Editing an antibody against a Balneolales copper-binding protein

The target is a copper-binding protein from Balneolales, possibly one domain of it: MTHNRLLPLLLFAFLPFSFASCGEKEPAAADEVYEVRGRYLSTDMRGESISVVHETIPDVMNAMRMSLRIDDPTVSDGLQTGDVIRFDMVRTEAGWYARNIEVLPPETELDLPENLQDVGLPQ

The starting antibody Fv, numbered sequentially along each chain, is: VH: EVQLVESGGGLVQPGGSLRLSCATSGFDFDSYSMSWVRQPPGKALEWLGFILSEEFLGTTEYSASVKGRFSISRDNSQSILYLQMNTLRAEDSATYYCARAFGFGQILGYWGQGTSVTVSS VL: DIVMTQSPSSLAVSAGEKVTMSCKSSQSLYESRIKKNFLAWYQQKPGQSPKLLIYWASTRYSGVPDRFTGSGSGTDFTLTINGVQAEDLAVYYCKQDTYLSTFGGGTKLELK

Folding the sequences together gives this model.
Amino acid sequence: MTHNRLLPLLLFAFLPFSFASCGEKEPAAADEVYEVRGRYLSTDMRGESISVVHETIPDVMNAMRMSLRIDDPTVSDGLQTGDVIRFDMVRTEAGWYARNIEVLPPETELDLPENLQDVGLPQ
Amino acid sequence: EVQLVESGGGLVQPGGSLRLSCATSGFDFDSYSMSWVRQPPGKALEWLGFILSEEFLGTTEYSASVKGRFSISRDNSQSILYLQMNTLRAEDSATYYCARAFGFGQILGYWGQGTSVTVSS
Amino acid sequence: DIVMTQSPSSLAVSAGEKVTMSCKSSQSLYESRIKKNFLAWYQQKPGQSPKLLIYWASTRYSGVPDRFTGSGSGTDFTLTINGVQAEDLAVYYCKQDTYLSTFGGGTKLELK
Repeated sequence: MTHNRLLPLLLFAFLPFSFASCGEKEPAAADEVYEVRGRYLSTDMRGESISVVHETIPDVMNAMRMSLRIDDPTVSDGLQTGDVIRFDMVRTEAGWYARNIEVLPPETELDLPENLQDVGLPQ
Repeated sequence: EVQLVESGGGLVQPGGSLRLSCATSGFDFDSYSMSWVRQPPGKALEWLGFILSEEFLGTTEYSASVKGRFSISRDNSQSILYLQMNTLRAEDSATYYCARAFGFGQILGYWGQGTSVTVSS
Repeated sequence: DIVMTQSPSSLAVSAGEKVTMSCKSSQSLYESRIKKNFLAWYQQKPGQSPKLLIYWASTRYSGVPDRFTGSGSGTDFTLTINGVQAEDLAVYYCKQDTYLSTFGGGTKLELK
């Protein structure tokens, strides 16, 4: 009867689950991987996460600014605030990761709600 | 079952600071996004900001009216939500509510009773 | 910021009547890739905290009587109370949730 499923449940309901525990091998849970575009804002002081504004992920998540884990600080090397990027947004048991980050041409237009167009940008 | 109890309100001078607490019980606090909302006496509700669940690294966002002056934080070990208010102004006088959300921190299904803040010289 | 405009600011009706109230947004609240309108309705009875009534424009929250109906899409939304009861005396707020949420100014329902 745990009630905490409502918020992450929309995302959790898409996890591929398997069952089997009668002495048989349990199937591995697969990470959810979404190819996403967004705008890089910053890396945290410890190099453990980045802040991005990402486009809507169909049927999963509306566009928003969020912090995403990175595997190590070098993942964000060379990024500058405002860079338009394409990356893999990966949901794991440890949380959401940003992986395989590629900088796109700066003129690339992101499909963002008006109230997200300038979030996290100077002036 | 689900309980949200705000505290820490009171009288404060302009330019001062105040920290509000929202003690929670009856649910797995770590798994929920939370919001702060205020209501000046006799006026409309105003959303102030959210803090996302642990899965989303406690990402925060703020309304333009309080960004840079207010800070939302959470203590998952004690199941307490905080609102740090700095550089207070007369227009910050209001009842302050904490709320538990579903969705991505914005659909507010449970609300506390509120705590009153008065900013007056 | 997305501006939410509610009308009327107040209205008075007799018990049993049908009530409608309007909420309009300065921008569309419909996200086609999610297939949802990011609009919610809240009720605040005198001296009480707000309560959620409806989310995603038309989905009734648990425990909310079916006399409350949300409708509309895009920029124009309506809350309908079909057969108003004495306990419905309250201020009703809409709130958009596309990202940085904003409330409307409220509609005060009074009983004659």

All structures and binding effects described here are predicted by computation, not measured.

What does heavy-chain D28Y, in CDR-H1, do to the starting design? By the model, it makes binding far less likely. Asp28 has no steady contact with the target, yet the variant cannot be placed reliably, so the contacts leave the loss unexplained.

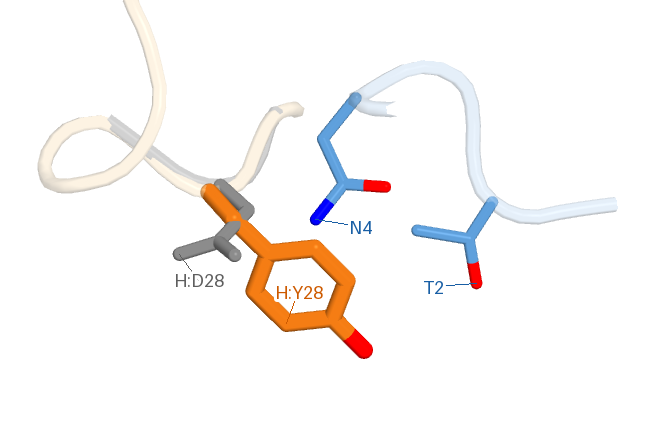
Heavy-chain D28Y overlaid on the earlier pose near target Thr2 and Asn4, with the old side chain gray, the new one orange and target residues blue. Here and below, any dashes link polar atoms that lie close in one sampled model; the discussion ignores those that don't recur across predictions.

How about heavy-chain L52P, in CDR-H2? This variant is also far less likely to bind, by the model. Leu52 only grazes target Met64, but proline leaves no trustworthy pose, perhaps because its ring distorts the backbone leading into the loop.

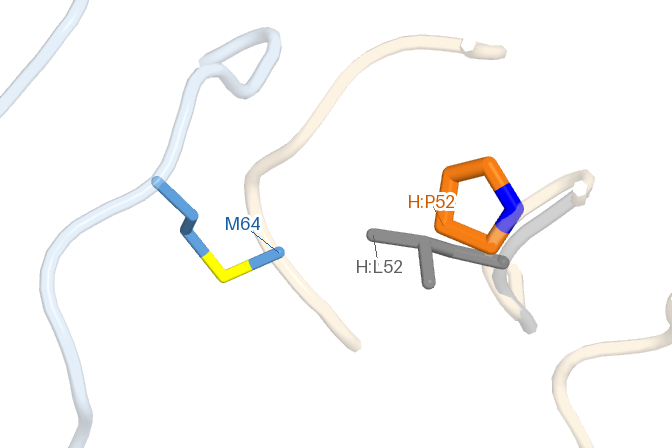
Heavy-chain L52P overlaid on the earlier pose, beside target Met64.

What if heavy-chain G26Y, in CDR-H1, comes with heavy-chain F104P, in CDR-H3? The model finds the pair more likely to bind, and it becomes the working design. Position 26 makes no steady contact before or after. Phe104 rests on target Met61 and Met64, whereas Pro104 just brushes Val60 and Asn62, and heavy-chain Leu52 now settles against Met64. That repacking may help, but neither edit is tested alone.

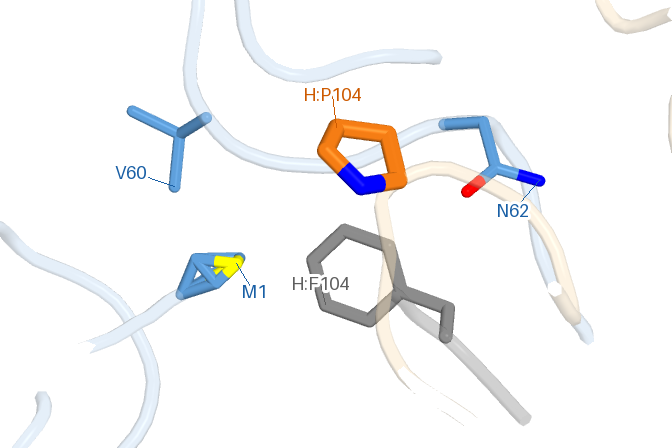
Heavy-chain F104P near target Val60 and Asn62, with the old binder overlaid on the new pose.

What follows from light-chain I34Q, in CDR-L1? Binding becomes more likely, by the model, and the edit joins the working design. Ile34 lies against target Thr56, Asp59 and Met61. In a shifted pose, Gln34 lies against Thr56 and Pro58 and hydrogen-bonds to Asn62 and the Asp59 backbone. These bonds plausibly outweigh the losses, which include the salt bridge from light-chain Lys35 to Asp59.

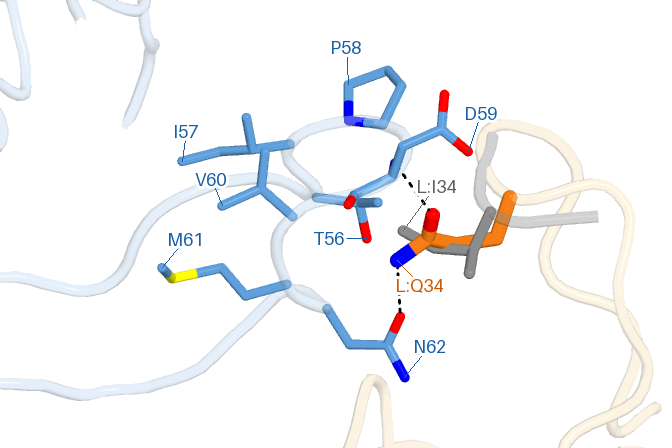
Light-chain I34Q beside the target loop from Thr56 to Asn62.

How do heavy-chain F56V, in CDR-H2, and light-chain Q27D, in CDR-L1, fare together? The model rates them far less likely to bind and finds no dependable pose. Phe56 nestles against target Met61, Met66 and Trp96, which valine may be too small to span. Gln27 hydrogen-bonds to target Glu114, which aspartate could repel. Either edit might be responsible.

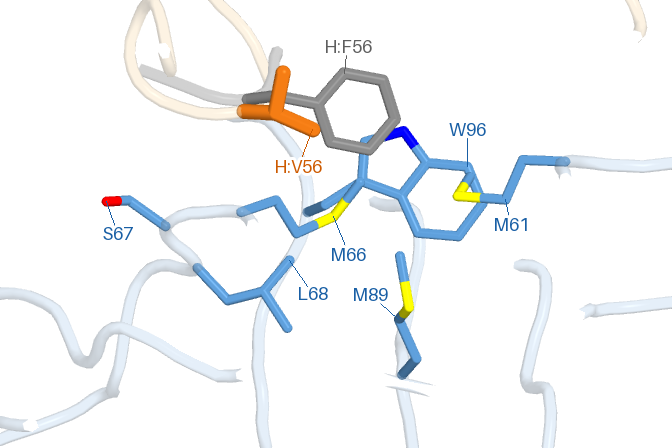
Heavy-chain F56V overlaid on the earlier pose, among target Met61, Met66 and Trp96.

And heavy-chain F56D with its neighbor L57I? Again binding is far less likely, by the model, with no reliable pose. Aspartate would bring charge into the greasy site of Phe56, while isoleucine could alter the fit of position 57 along target Ser67, Leu68 and Arg69. This step cannot separate the two.

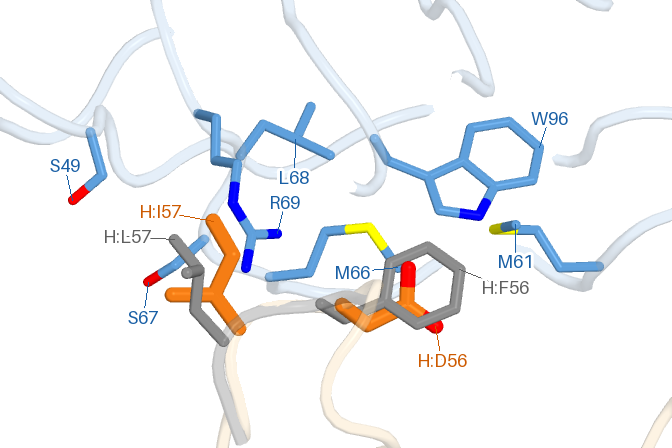
Heavy-chain F56D and L57I overlaid on the earlier pose, near target Met61, Met66 to Arg69, and Trp96.

What happens with light-chain R33K and Q34V, both in CDR-L1? The result is far less likely to bind, by the model. As the pose moves, Lys33 keeps arginine's salt bridge to target Asp111 but not the one to target Glu55. Val34 merely skims the target loop, without glutamine's hydrogen bonds. This fits a preference for a polar side chain at 34, though both edits may contribute.

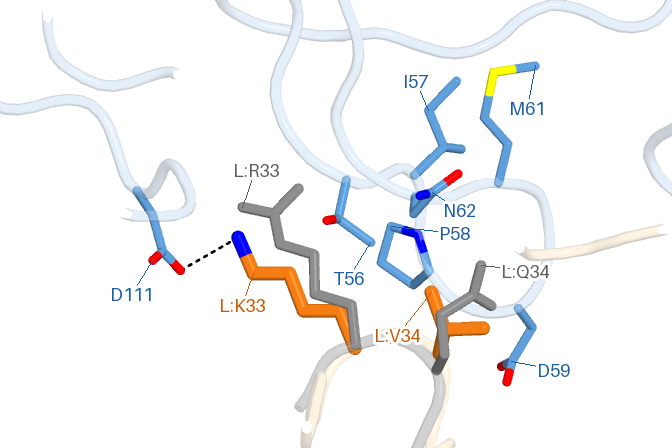
Light-chain R33K and Q34V near target Thr56, Asp59, Asn62 and Asp111, with the old binder overlaid on the new pose.

What does heavy-chain L57E do? It leaves the design far less likely to bind, by the model. Glu57 forms a salt bridge with target Arg69 but gives up leucine's packing against Leu68 and Arg69. The pose shifts, and heavy-chain Glu55 loses backbone hydrogen bonds. Nonpolar contact with this strand seems worth more than a charge pair.

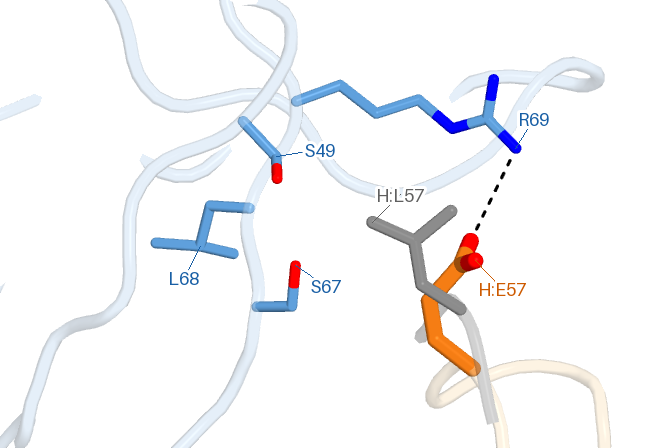
Heavy-chain L57E beside target Ser67, Leu68 and Arg69.

Where does light-chain E31A, in CDR-L1, lead? The model judges binding far less likely. Alanine removes a negative charge close to target Asp111, but also the contact with Thr56, and light-chain Arg33 loses its salt bridge to Asp111. Glu31 may therefore help position that arginine.

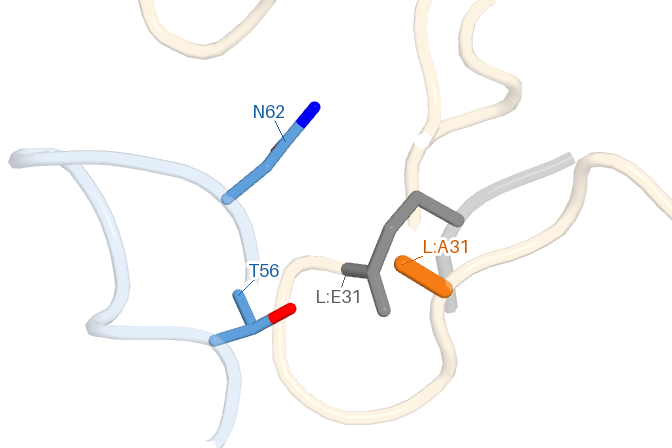
Light-chain E31A near target Thr56 and Asn62.

What about heavy-chain F56Y, which adds a hydroxyl group? By the model, the variant is far less likely to bind. Tyrosine still meets target Met61, Met66 and Trp96, so its own contacts explain little. The pose shifts and heavy-chain Leu52 leaves Met66, suggesting that the site accommodates the hydroxyl poorly.

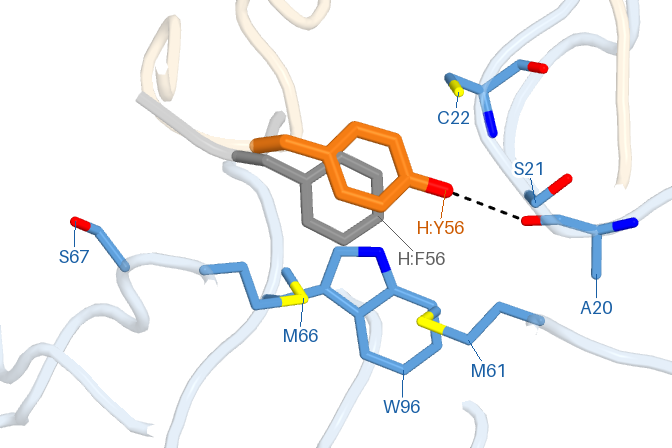
Heavy-chain F56Y among target Met61, Met66 and Trp96.

How does the design respond to light-chain L100N, in CDR-L3? It becomes far less likely to bind, by the model, and has no credible pose. Leu100 makes only glancing contact with target Asn115, too little to account for the drop.

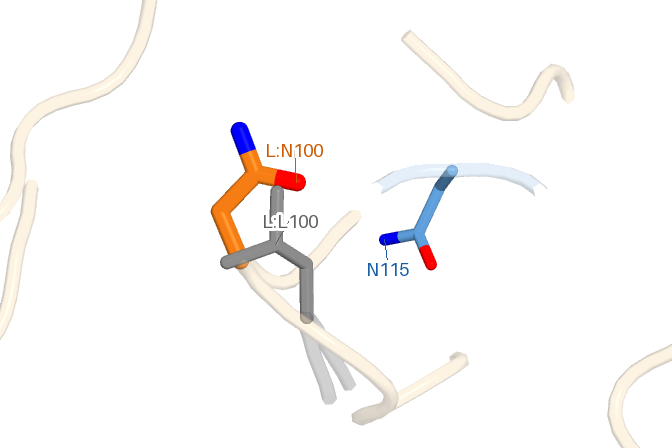
Light-chain L100N beside target Asn115.

What comes of light-chain F38Y, in CDR-L1, with light-chain Y99N, in CDR-L3? Together they make binding far less likely, by the model. Tyr38 stays against target Asn62 and adds a hydrogen bond to it. Tyr99 covers target Met64, Asn115 and Leu116, whereas Asn99 reaches only Leu116. The lost ring is a plausible cause, but this step does not isolate it.

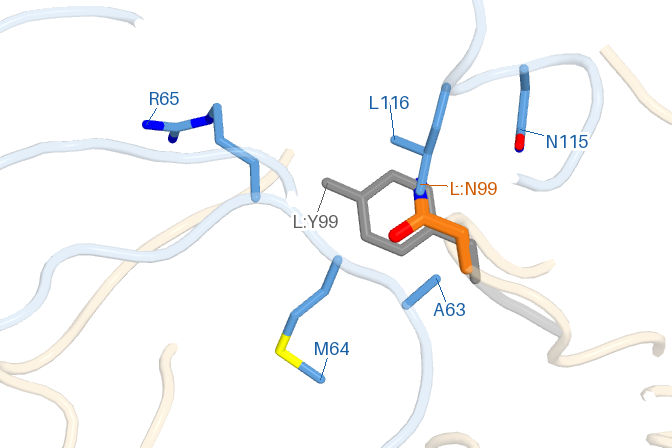
Light-chain Y99N near target Met64, Asn115 and Leu116.

What if heavy-chain T59L, in CDR-H2, is paired with light-chain T98V, in CDR-L3? The model considers this pair far less likely to bind. Val98 gains contact with target Pro113 in a shifted pose. Leu59 still lies along target Arg65 and Met66 but lacks threonine's hydrogen bond to the Ser67 backbone, which may help align the loop.

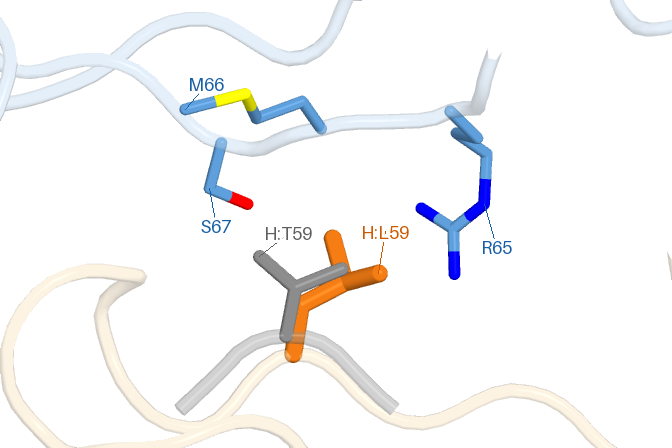
Heavy-chain T59L along target Arg65, Met66 and Ser67.

How does heavy-chain L57E fare alongside light-chain Y99F? Binding is far less likely, by the model, and no reliable pose emerges. L57E has already done poorly alone, so this step says little about the hydroxyl of Tyr99.

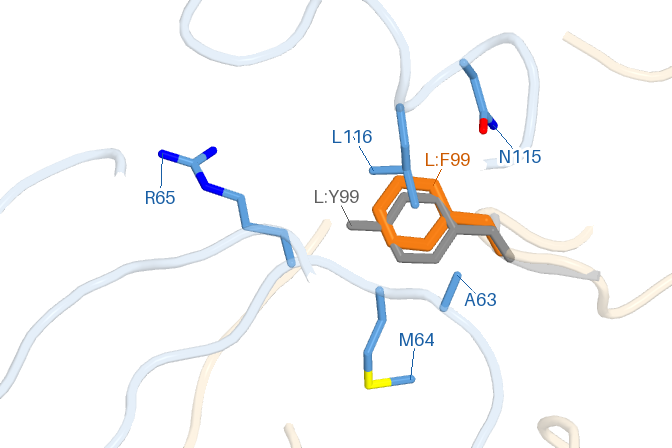
Light-chain Y99F overlaid on the earlier pose, near target Met64, Asn115 and Leu116.

What does heavy-chain D28W bring to CDR-H1? The variant is far less likely to bind, by the model. Where aspartate has no steady contact, tryptophan grazes target Glu24, and the pose moves. Both aromatics tried here do poorly, for reasons the contacts do not reveal.

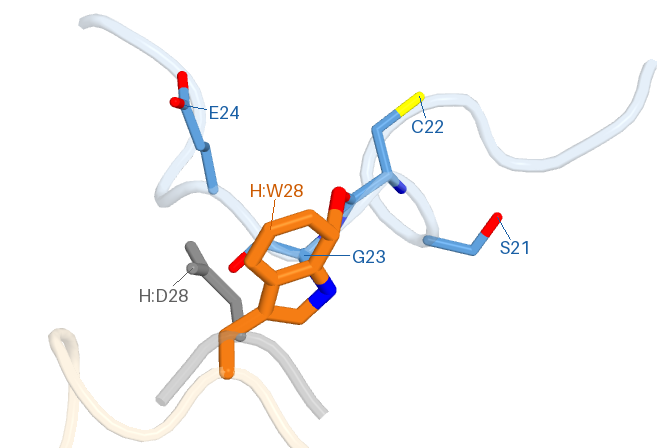
Heavy-chain D28W near target Ser21 to Glu24.

And heavy-chain G103F, in CDR-H3? By the model, this design is far more likely to bind, and it becomes the working design. Glycine has no steady contact, while phenylalanine presses against target Asp59 and Val60. The pose shifts, bringing heavy-chain Phe56 onto target Leu68 and letting light-chain Ser32 and Gln34 hydrogen-bond to Asp111 and Asp59, respectively. These gains appear to outweigh losses such as the salt bridge from heavy-chain Glu55 to target Arg91.

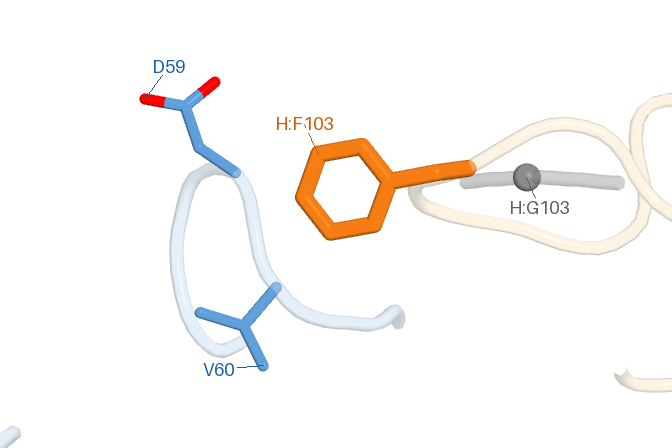
Heavy-chain G103F beside target Asp59 and Val60.

What is the effect of heavy-chain E55D, in CDR-H2? The variant is about as likely to bind, by the model, and the working design keeps Glu55. The shorter aspartate still touches target Trp96 but drops the hydrogen bond to it, suggesting that this bond adds little.

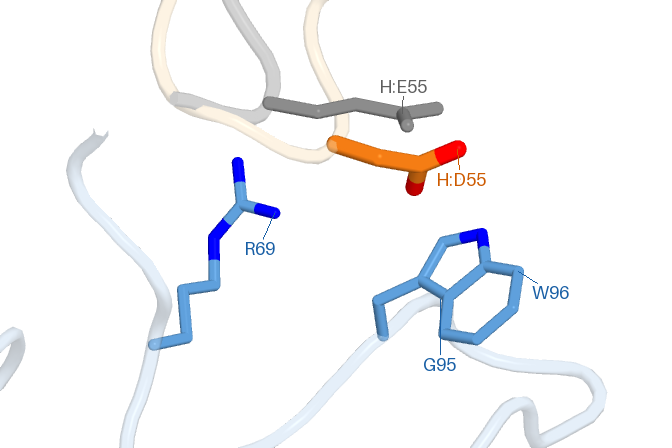
Heavy-chain E55D near target Arg69, Gly95 and Trp96.

The best design carries heavy-chain G26Y, G103F and F104P with light-chain I34Q. It has a confidently predicted interface and is far more likely to bind than the start, by the model: VH: EVQLVESGGGLVQPGGSLRLSCATSYFDFDSYSMSWVRQPPGKALEWLGFILSEEFLGTTEYSASVKGRFSISRDNSQSILYLQMNTLRAEDSATYYCARAFFPGQILGYWGQGTSVTVSS VL: DIVMTQSPSSLAVSAGEKVTMSCKSSQSLYESRQKKNFLAWYQQKPGQSPKLLIYWASTRYSGVPDRFTGSGSGTDFTLTINGVQAEDLAVYYCKQDTYLSTFGGGTKLELK

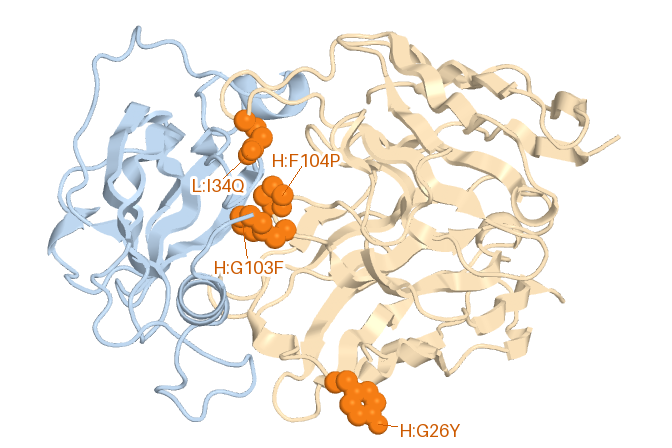
The final complex, with the target pale blue, the binder pale orange and side chains that differ from the start as orange spheres.

What, then, does this target want? The predictions favor a CDR-H2 fitted along the target strand from Met64 to Arg69. That means heavy-chain Phe56 as a nonpolar ring among the target's methionines and Trp96, Leu57 lying on the strand, and Thr59 hydrogen-bonding to its backbone. Heavy-chain Glu54 and Glu61 add salt bridges to target Arg69 and Arg65, though no step tests them.

At the target loop from Thr56 to Asn62, the predictions favor phenylalanine at heavy-chain 103, a hydrogen-bonding glutamine at light-chain 34 and glutamate at light-chain 31. Heavy-chain Pro104 and light-chain Arg33 and Tyr99 also look worth keeping, although their support, like that for heavy-chain Thr59, comes only from paired edits.

The predictions disfavor replacing heavy-chain Phe56, even with tyrosine, or putting glutamate at heavy-chain 57. They also disfavor proline at heavy-chain 52, large aromatics at heavy-chain 28 and asparagine at light-chain 100, so a position with little contact is not necessarily free to change.